# Reading a minibinder's interface with ZapA, swap by swap

The target is the cell division protein ZapA: MSPVREKRMEQLVSVVIRGEQYTIRAAEDPSYVREVAAYVDAKLDGVVKRSQSLPPTKAIVLASLDIADELFKAETERERFERLIATKLGTLSELLRAAIGEGASGSHGVDQESEVSGV

The starting design is an 86-residue minibinder: NNDPNDPPAERARKAEMRKVIGKMLPKVAEAQRIFARIIQLYPELAAGEGDAGKTPREIARLKKRLIALMKQLAVLADRLKALMAQ

This is the structural model for those sequences.
Amino acid sequence: MSPVREKRMEQLVSVVIRGEQYTIRAAEDPSYVREVAAYVDAKLDGVVKRSQSLPPTKAIVLASLDIADELFKAETERERFERLIATKLGTLSELLRAAIGEGASGSHGVDQESEVSGV
Amino acid sequence: NNDPNDPPAERARKAEMRKVIGKMLPKVAEAQRIFARIIQLYPELAAGEGDAGKTPREIARLKKRLIALMKQLAVLADRLKALMAQ
Repeated sequence: MSPVREKRMEQLVSVVIRGEQYTIRAAEDPSYVREVAAYVDAKLDGVVKRSQSLPPTKAIVLASLDIADELFKAETERERFERLIATKLGTLSELLRAAIGEGASGSHGVDQESEVSGV
Repeated sequence: NNDPNDPPAERARKAEMRKVIGKMLPKVAEAQRIFARIIQLYPELAAGEGDAGKTPREIARLKKRLIALMKQLAVLADRLKALMAQ
């Protein structure tokens, strides 16, 4: 947990979604809360524009499903990226270790490559 | 460092390998540092720390740099593998 804002106090942030005002209690920066609200508003607008005469409650459900789908896909892509990079860096480290041991070094050269392990 | 008992071509091959390794090591270190930073930024974003509008852009910028480093490393790795196979 980081005290970057030094005072992680909750505050009330007023936002407008589909023309209606909501007061949200949040510890986050108000600009972030407003950005989230603007994102939700855009999702609802897109749903309403795709379906004429959609009841408000169904529009909320459909927007919520769209948001959840984007979240799951984004989390899956993040995990895939992290696994791919970790695997590639591991393979590079093994290659470098093998190359250093095989013939790029005399009796002295191994200690010069310790920076591969990172700090 | 191989001594004079290695043929001249073998000494040249090992010298070239050392040059490639020397180019790869700092790039791997930078890639590891950027990767660690990206992993650190996701929990910070979830905690609402920093500027929320800029944190996703920072992650995207770091990913672009990391991908570029990984492409450069792939080329060097292929060269190193070829030298090892000689």

The binder's two helices lie along a ZapA helix, covering its hydrophobic F81, I85, L89, L92, L95, L96, A99 and I100. The target's charged R78 and E102 flank this stripe, and the loop joining the binder's helices reaches target Y32.

Every structure and effect on binding here is computed, not measured. Each mutant is made from the incumbent, the best design so far, and compared with it.

## 1. G48A, E49L, M84L

The binder's loop residues G48 and E49 graze target R8, while M84, on its second helix, rests on target L95, A98 and A99. Next to the incumbent, this mutant is predicted to bind worse, and it is dropped.

L84 keeps target A99 but trades L95 and A98 for E102, the loop swaps make no lasting contact, and the binder shifts. Poorer coverage of the stripe may explain the loss.

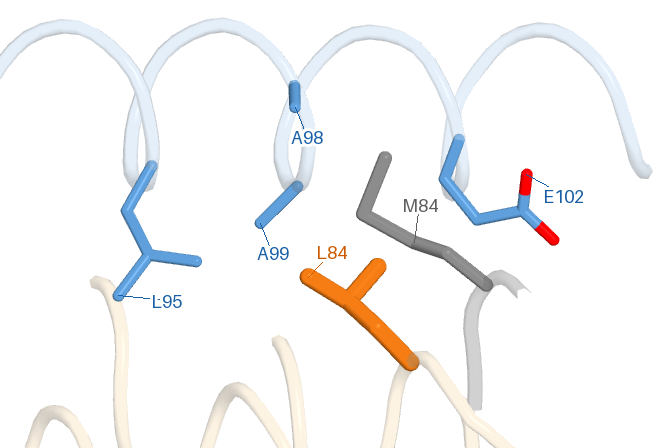
M84L near target L95, A98, A99 and E102, with the old side chain gray, the new one orange and target residues blue. Here and below, any dashes link polar atoms that lie close in one sampled model; the text follows the consensus of the predictions, so the two can differ.

## 2. I21W, A47D, K81S

On the binder's first helix, I21 touches target L96, A99 and I100, while A47 has no partner. On the second, K81 lies against target L95. With these swaps, modelled binding holds steady, so the incumbent stays.

W21 exchanges target L96 for G103, and binder L25 picks up L96. Binder S81 only brushes target L95, which binder M84 releases. Gains and losses may cancel.

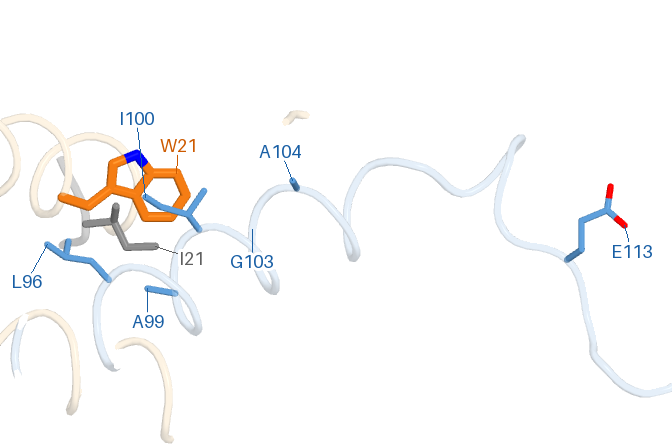
I21W beside target L96, A99, I100 and G103.

## 3. N1V, R18M, A47I

The binder's terminal N1 skims target A104; R18 and A47, on the first helix, make no stable contact. Per the model, the swaps probably leave affinity unchanged, and they are not kept.

Although the pose moves, none of the new side chains engages ZapA. Added hydrophobicity presumably offers little without a surface to cover.

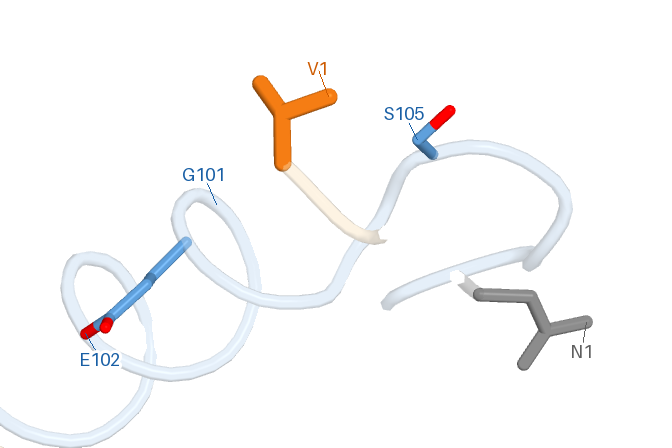
N1V near target G101, E102 and S105, with the old binder overlaid on the new pose.

## 4. A29W, F35L, P56V

Binder F35, on the first helix, covers target E82, I85, A86 and L89, whereas binder A29 and P56 have no regular partners. This mutant is predicted to bind better than the incumbent and replaces it.

V56, on the second helix, meets target Y32, L35 gives up target L89, and W29 stays unengaged. In the shifted pose, binder A31 takes over from Q32 on target L89, while binder I39 and M70 gain target E82 and I85, respectively. Either the reseating or valine's packing against an aromatic ring could help, but no swap is isolated.

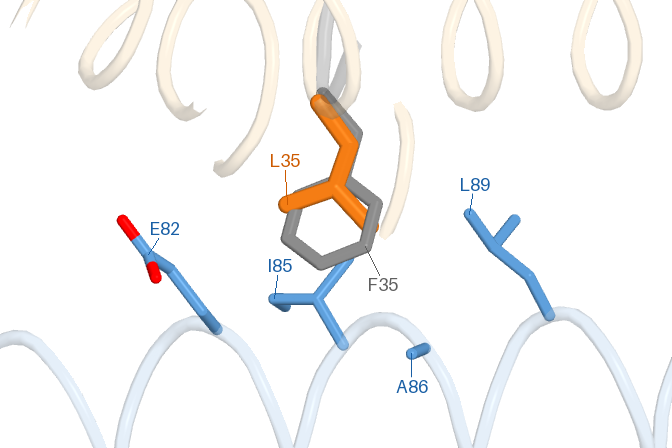
F35L with target E82, I85, A86 and L89, the old binder superposed on the new pose.

## 5. L66M, A77M, L80M

Along the binder's second helix, L66 touches target F81 and I85, A77 grazes target L92 and L95, and L80 covers target L95 and A99. With methionine at all three, predicted binding drops, and the incumbent stands.

M77 settles against target L92 and L95, but M66 loses target F81 and M80 disengages. Binder M17, A52 and I67 also shed contacts. Flexible methionine may fit these sites less snugly than branched leucine, or bulk at 77 may displace its neighbors.

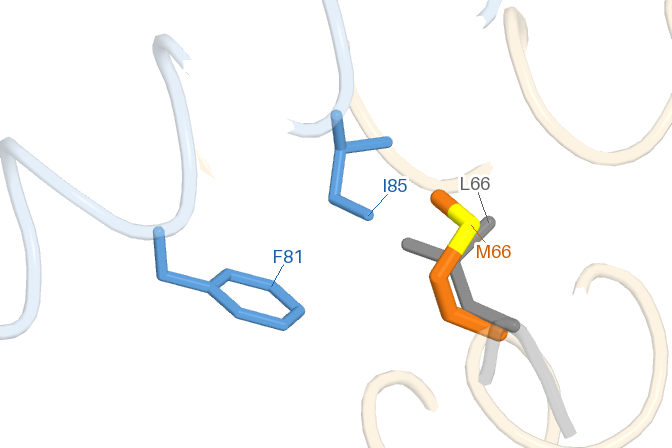
L66M beside target F81 and I85.

## 6. A31V, L35Y, M84V

Binder A31 sits on target L89, L35 on target E82, I85 and A86, and M84 on target L95, A98 and A99. The model suggests these swaps lower affinity, so none is carried forward.

V31 retains target L89, but Y35 loses target A86 and the shorter V84 reaches only target A99. The pose shifts, and binder M70 leaves target I85 and L89. A new contact between binder R18 and target A104 apparently cannot offset the thinner packing.

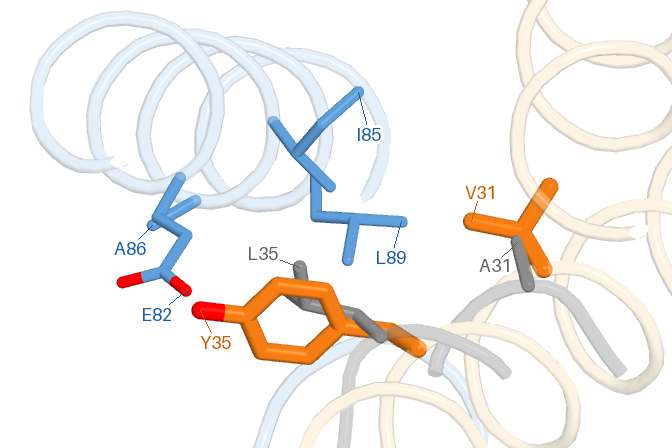
L35Y and A31V with target E82, I85, A86 and L89.

## 7. M24L, L35A, L80E

Binder M24 lies on target L96, L35 on target E82, I85 and A86, and L80 on target L95 and A99. Compared with the incumbent, the mutant is predicted to bind far worse and is discarded.

It cannot be placed reliably, so there are no new contacts to read. Plausibly, alanine leaves a gap at 35 while glutamate at 80 brings a charge against nonpolar surface, where shedding water is costly.

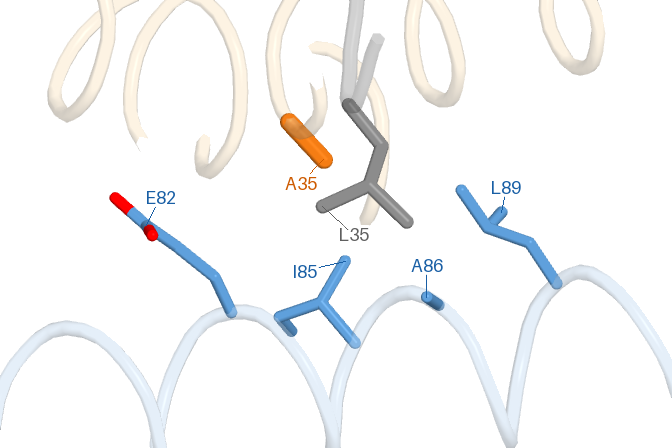
L35A near target E82, I85, A86 and L89.

## 8. D3M, K63A, L73F

On the binder's second helix, K63 leans on target F81 and L73 on target L92; D3, in the opening loop, has no partner. With these swaps, computed binding falls steeply, and the incumbent remains.

No dependable pose emerges. Alanine removes the hydrocarbon stem that lysine can lay against a ring, and phenylalanine may be too bulky at 73. Either could be responsible.

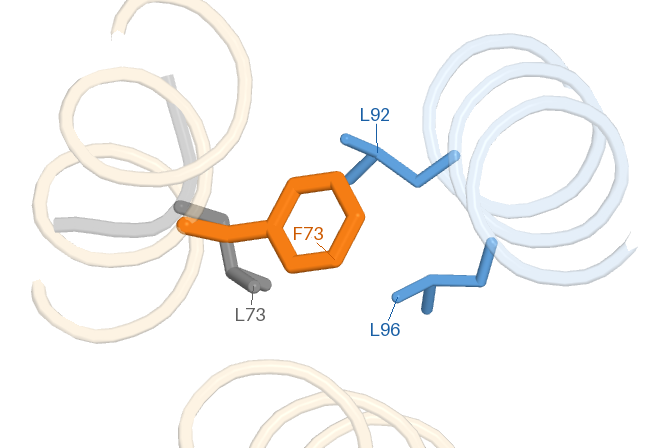
L73F by target L92 and L96, with the mutant overlaid on the earlier design's pose.

## 9. V28S, M70Q, L80R

Binder V28 lightly touches target L89, L92, S93 and L96. On the other helix, M70 covers target I85, K88 and L89, and L80 meets target L95 and A99. Per the model, the swaps probably cut affinity sharply, and they are set aside.

The mutant's placement is uncertain. All three swaps turn polar groups toward the hydrophobic stripe, a likely cause. Both charges at 80 have now accompanied large losses, though always alongside other swaps.

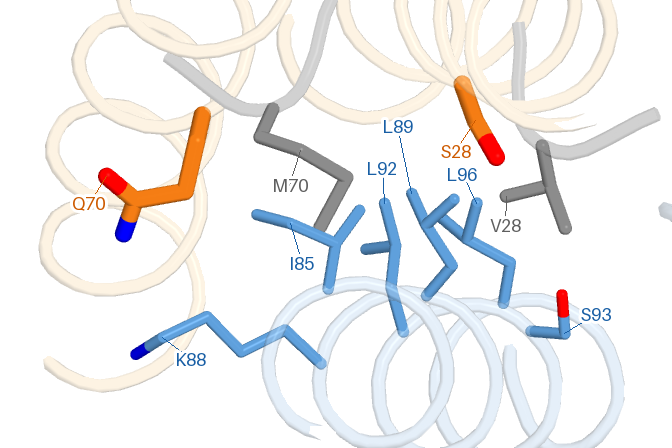
M70Q and V28S among target I85, K88, L89, L92, S93 and L96.

## 10. N1M, A77V, M84E

Binder N1 is unengaged, A77 skims target L92 and L95, and M84 rests on target L95, A98 and A99. Against the incumbent, this mutant is expected to bind much more weakly and is not kept.

M1 finds no partner, V77 meets target L92, and E84 loses hold of ZapA. Binder L25, V28 and Q32 gain contacts, but binder M17 and L80 lose some, and the salt bridge from binder R13 to target E102 breaks. Glutamate beside nonpolar surface and the acidic target E102 may loosen this whole end.

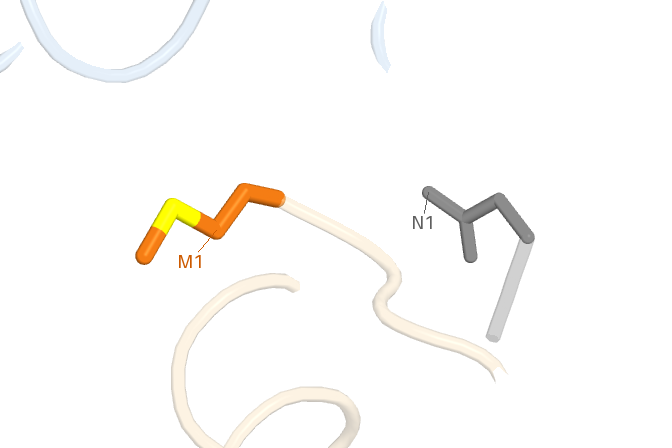
N1M, with the old binder laid over the new pose and no target residue near enough to draw.

## 11. N1H, R18K, I38T

Binder N1 and R18 lack lasting contacts, and I38, on the first helix, just reaches target E82. After these swaps, binding holds level in the model, leaving the incumbent in place.

H1 brushes target G103 and S107, while K18 and T38 are unengaged. These peripheral positions seem to contribute little.

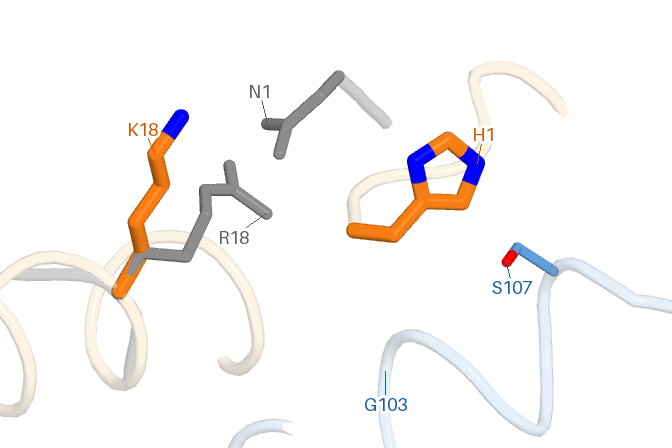
N1H and R18K with target G103 and S107, the old binder overlaid on the new pose.

## 12. N1S, L35F, Y42H

Binder L35 touches target E82, I85 and A86, Y42 farther along the helix lies against target R78, and N1 is free. According to the model, affinity is probably unaltered, so the incumbent stays.

S1 remains free and H42 keeps target R78. The restored F35 regains target L89, as does binder Q32, while binder A31 loses it and M70 leaves target I85. Position 35 appears to accept either leucine or phenylalanine, which hints that F35L alone does not explain mutant 4's gain.

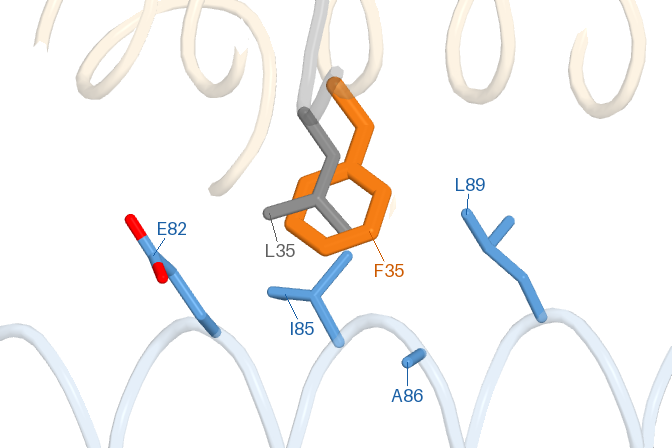
L35F against target E82, I85, A86 and L89.

## 13. R13F, M17K, A77I

Early in the binder's first helix, R13 forms a salt bridge with target E102 and M17 touches target A99. Binder A77 grazes target L92 and L95. The mutant is predicted to bind worse than the incumbent and is dropped.

F13 disengages and K17 takes over the bridge. I77 meets target L92 and binder L25, V28 and Q32 gain contacts, but binder L80, K81 and M84 lose target A99, L95 and A98, respectively. Every larger residue tried at 77 coincides with lost packing nearby, suggesting that bulk there acts as a wedge.

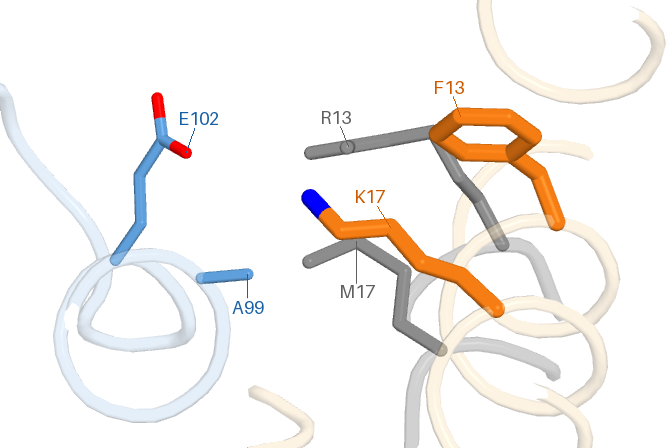
M17K and R13F near target A99 and E102.

## 14. Q32R, D51M, A52N

Binder Q32, on the first helix, skims target L89 and S93. In the connecting loop, D51 brushes target R8, E28 and D29, and A52 rests on target E28 and Y32. With these swaps, modelled binding rises, and the mutant becomes the incumbent.

R32 lies along target L89 and hydrogen-bonds to its backbone and to target S93. M51 nestles against target Y32, V33 and V36, while N52 only grazes target R8 and Y32. Binder R57 gains a salt bridge to target D29 and a hydrogen bond to target S31. Replacing an acid near other acids with a hydrophobic anchor plausibly helps, as may arginine's longer reach, but their shares cannot be separated.

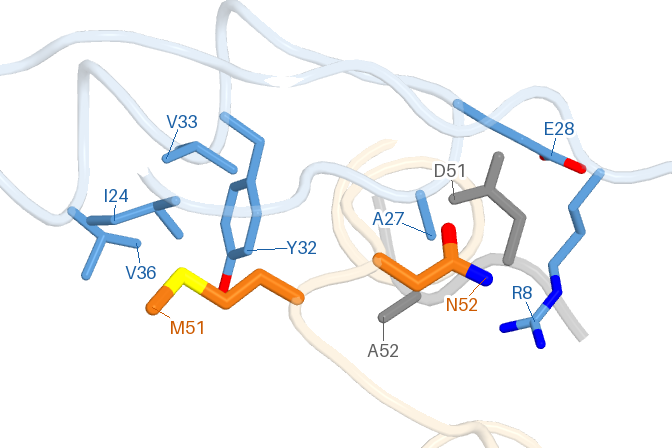
D51M and A52N with target R8, E28, Y32, V33 and V36, the old binder superposed on the new pose.

## 15. Y42H, E49G, K63R

Binder Y42 touches target R78, E49 in the loop skims target R8 and A27, and K63 leans on target F81. Per the model, these swaps probably make no difference to affinity, and they are not adopted.

H42 hydrogen-bonds to target R78 and E82, R63 keeps target F81 and adds a salt bridge to target E77, and G49 is unengaged. Meanwhile binder L35 loses target I85, and I39 loses target E82. The polar gains may merely balance lost packing.

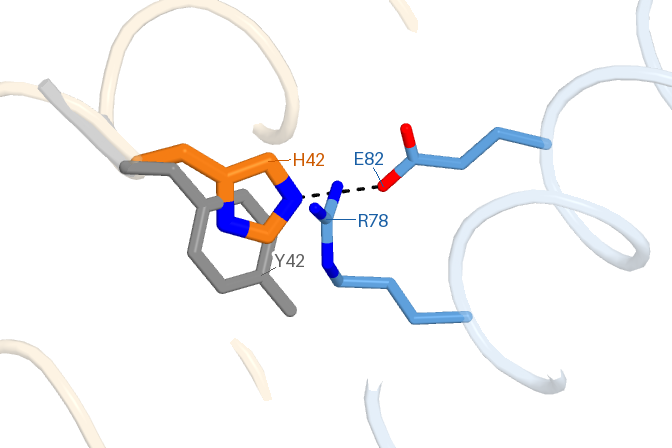
Y42H beside target R78 and E82.

## 16. Y42H, K63R, Q72E

Binder Y42 and K63 again start on target R78 and F81, while Q72, on the second helix, has no partner. The mutant is predicted to bind about as well as the incumbent, which is retained.

H42 repeats its hydrogen bonds, R63 touches target F81 without the salt bridge, and E72 stays free. The same packing by binder L35 and I39 disappears, as does the bond from binder R57 to target S31. Hydrogen bonds at an interface's rim compete with water, which may limit their value.

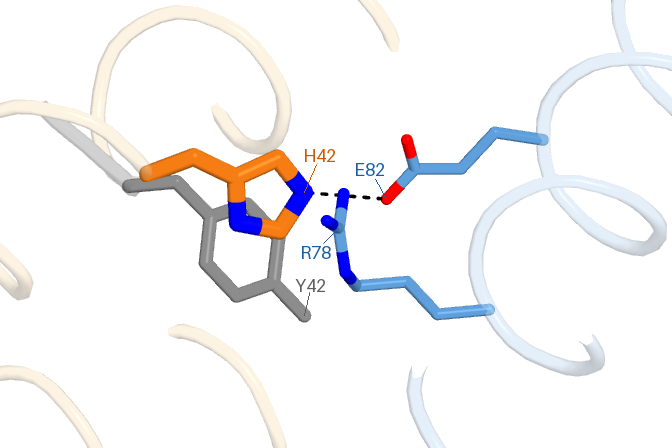
Y42H with target R78 and E82.

## 17. A31G, L66Y, L73F

Binder A31 sits on target L89, L66 on target F81 and I85, and L73 on target L92. With these swaps, predicted binding plunges, and the mutant is discarded.

There is no trustworthy pose to inspect. Glycine can destabilize a helix, and the aromatic rings may crowd closely fitted sites. L73F also appears in mutant 8's large loss, making it a suspect, though it is never tested alone.

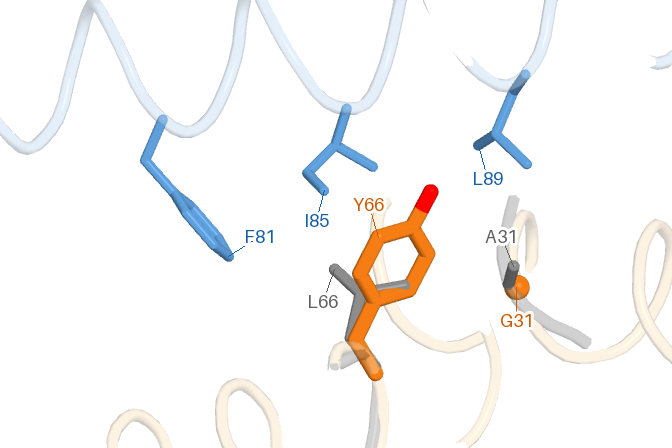
L66Y and A31G near target F81, I85 and L89, with the mutant overlaid on the earlier design's pose.

## What ZapA wants from a binder

The best design is mutant 14, which carries A29W, Q32R, F35L, D51M, A52N and P56V and is predicted to bind better than the start, with a confidently modelled interface.

Its sequence is: NNDPNDPPAERARKAEMRKVIGKMLPKVWEARRILARIIQLYPELAAGEGMNGKTVREIARLKKRLIALMKQLAVLADRLKALMAQ

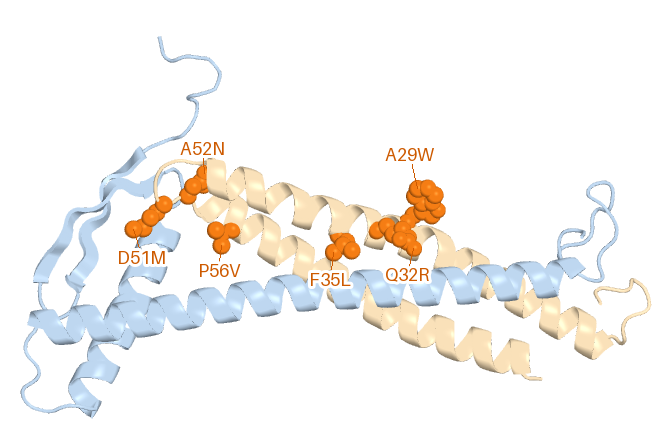
The final complex, with the target pale blue, the binder pale orange and side chains that differ from the start as orange spheres.

The predictions favor an unbroken hydrophobic face along the target helix from F81 to I100. Binder M17, I21, M24, A31 and L35 supply one side, and L66, M70, L73, L80 and M84 the other. Leucine or phenylalanine suits binder position 35, tryptophan appears tolerated at 21, and a small alanine looks best at 77.

Around that core, the favored design pairs binder R13 with target E102 and uses binder R32 to hydrogen-bond to target S93 and the L89 backbone. It also holds a second patch, with nonpolar binder M51 and V56 around target Y32, and binder R57 bridging to target D29 and E35.

Because the swaps come in groups, the cautions are inferences. The predictions disfavor charge at binder 80 and 84, polar residues at 28 and 70, aromatic bulk at 66 and 73, and shrinking L35 to alanine or M84 to leucine or valine. Changes at the binder's N-terminus and extra polar contacts from 42 and 63 bring no predicted gain.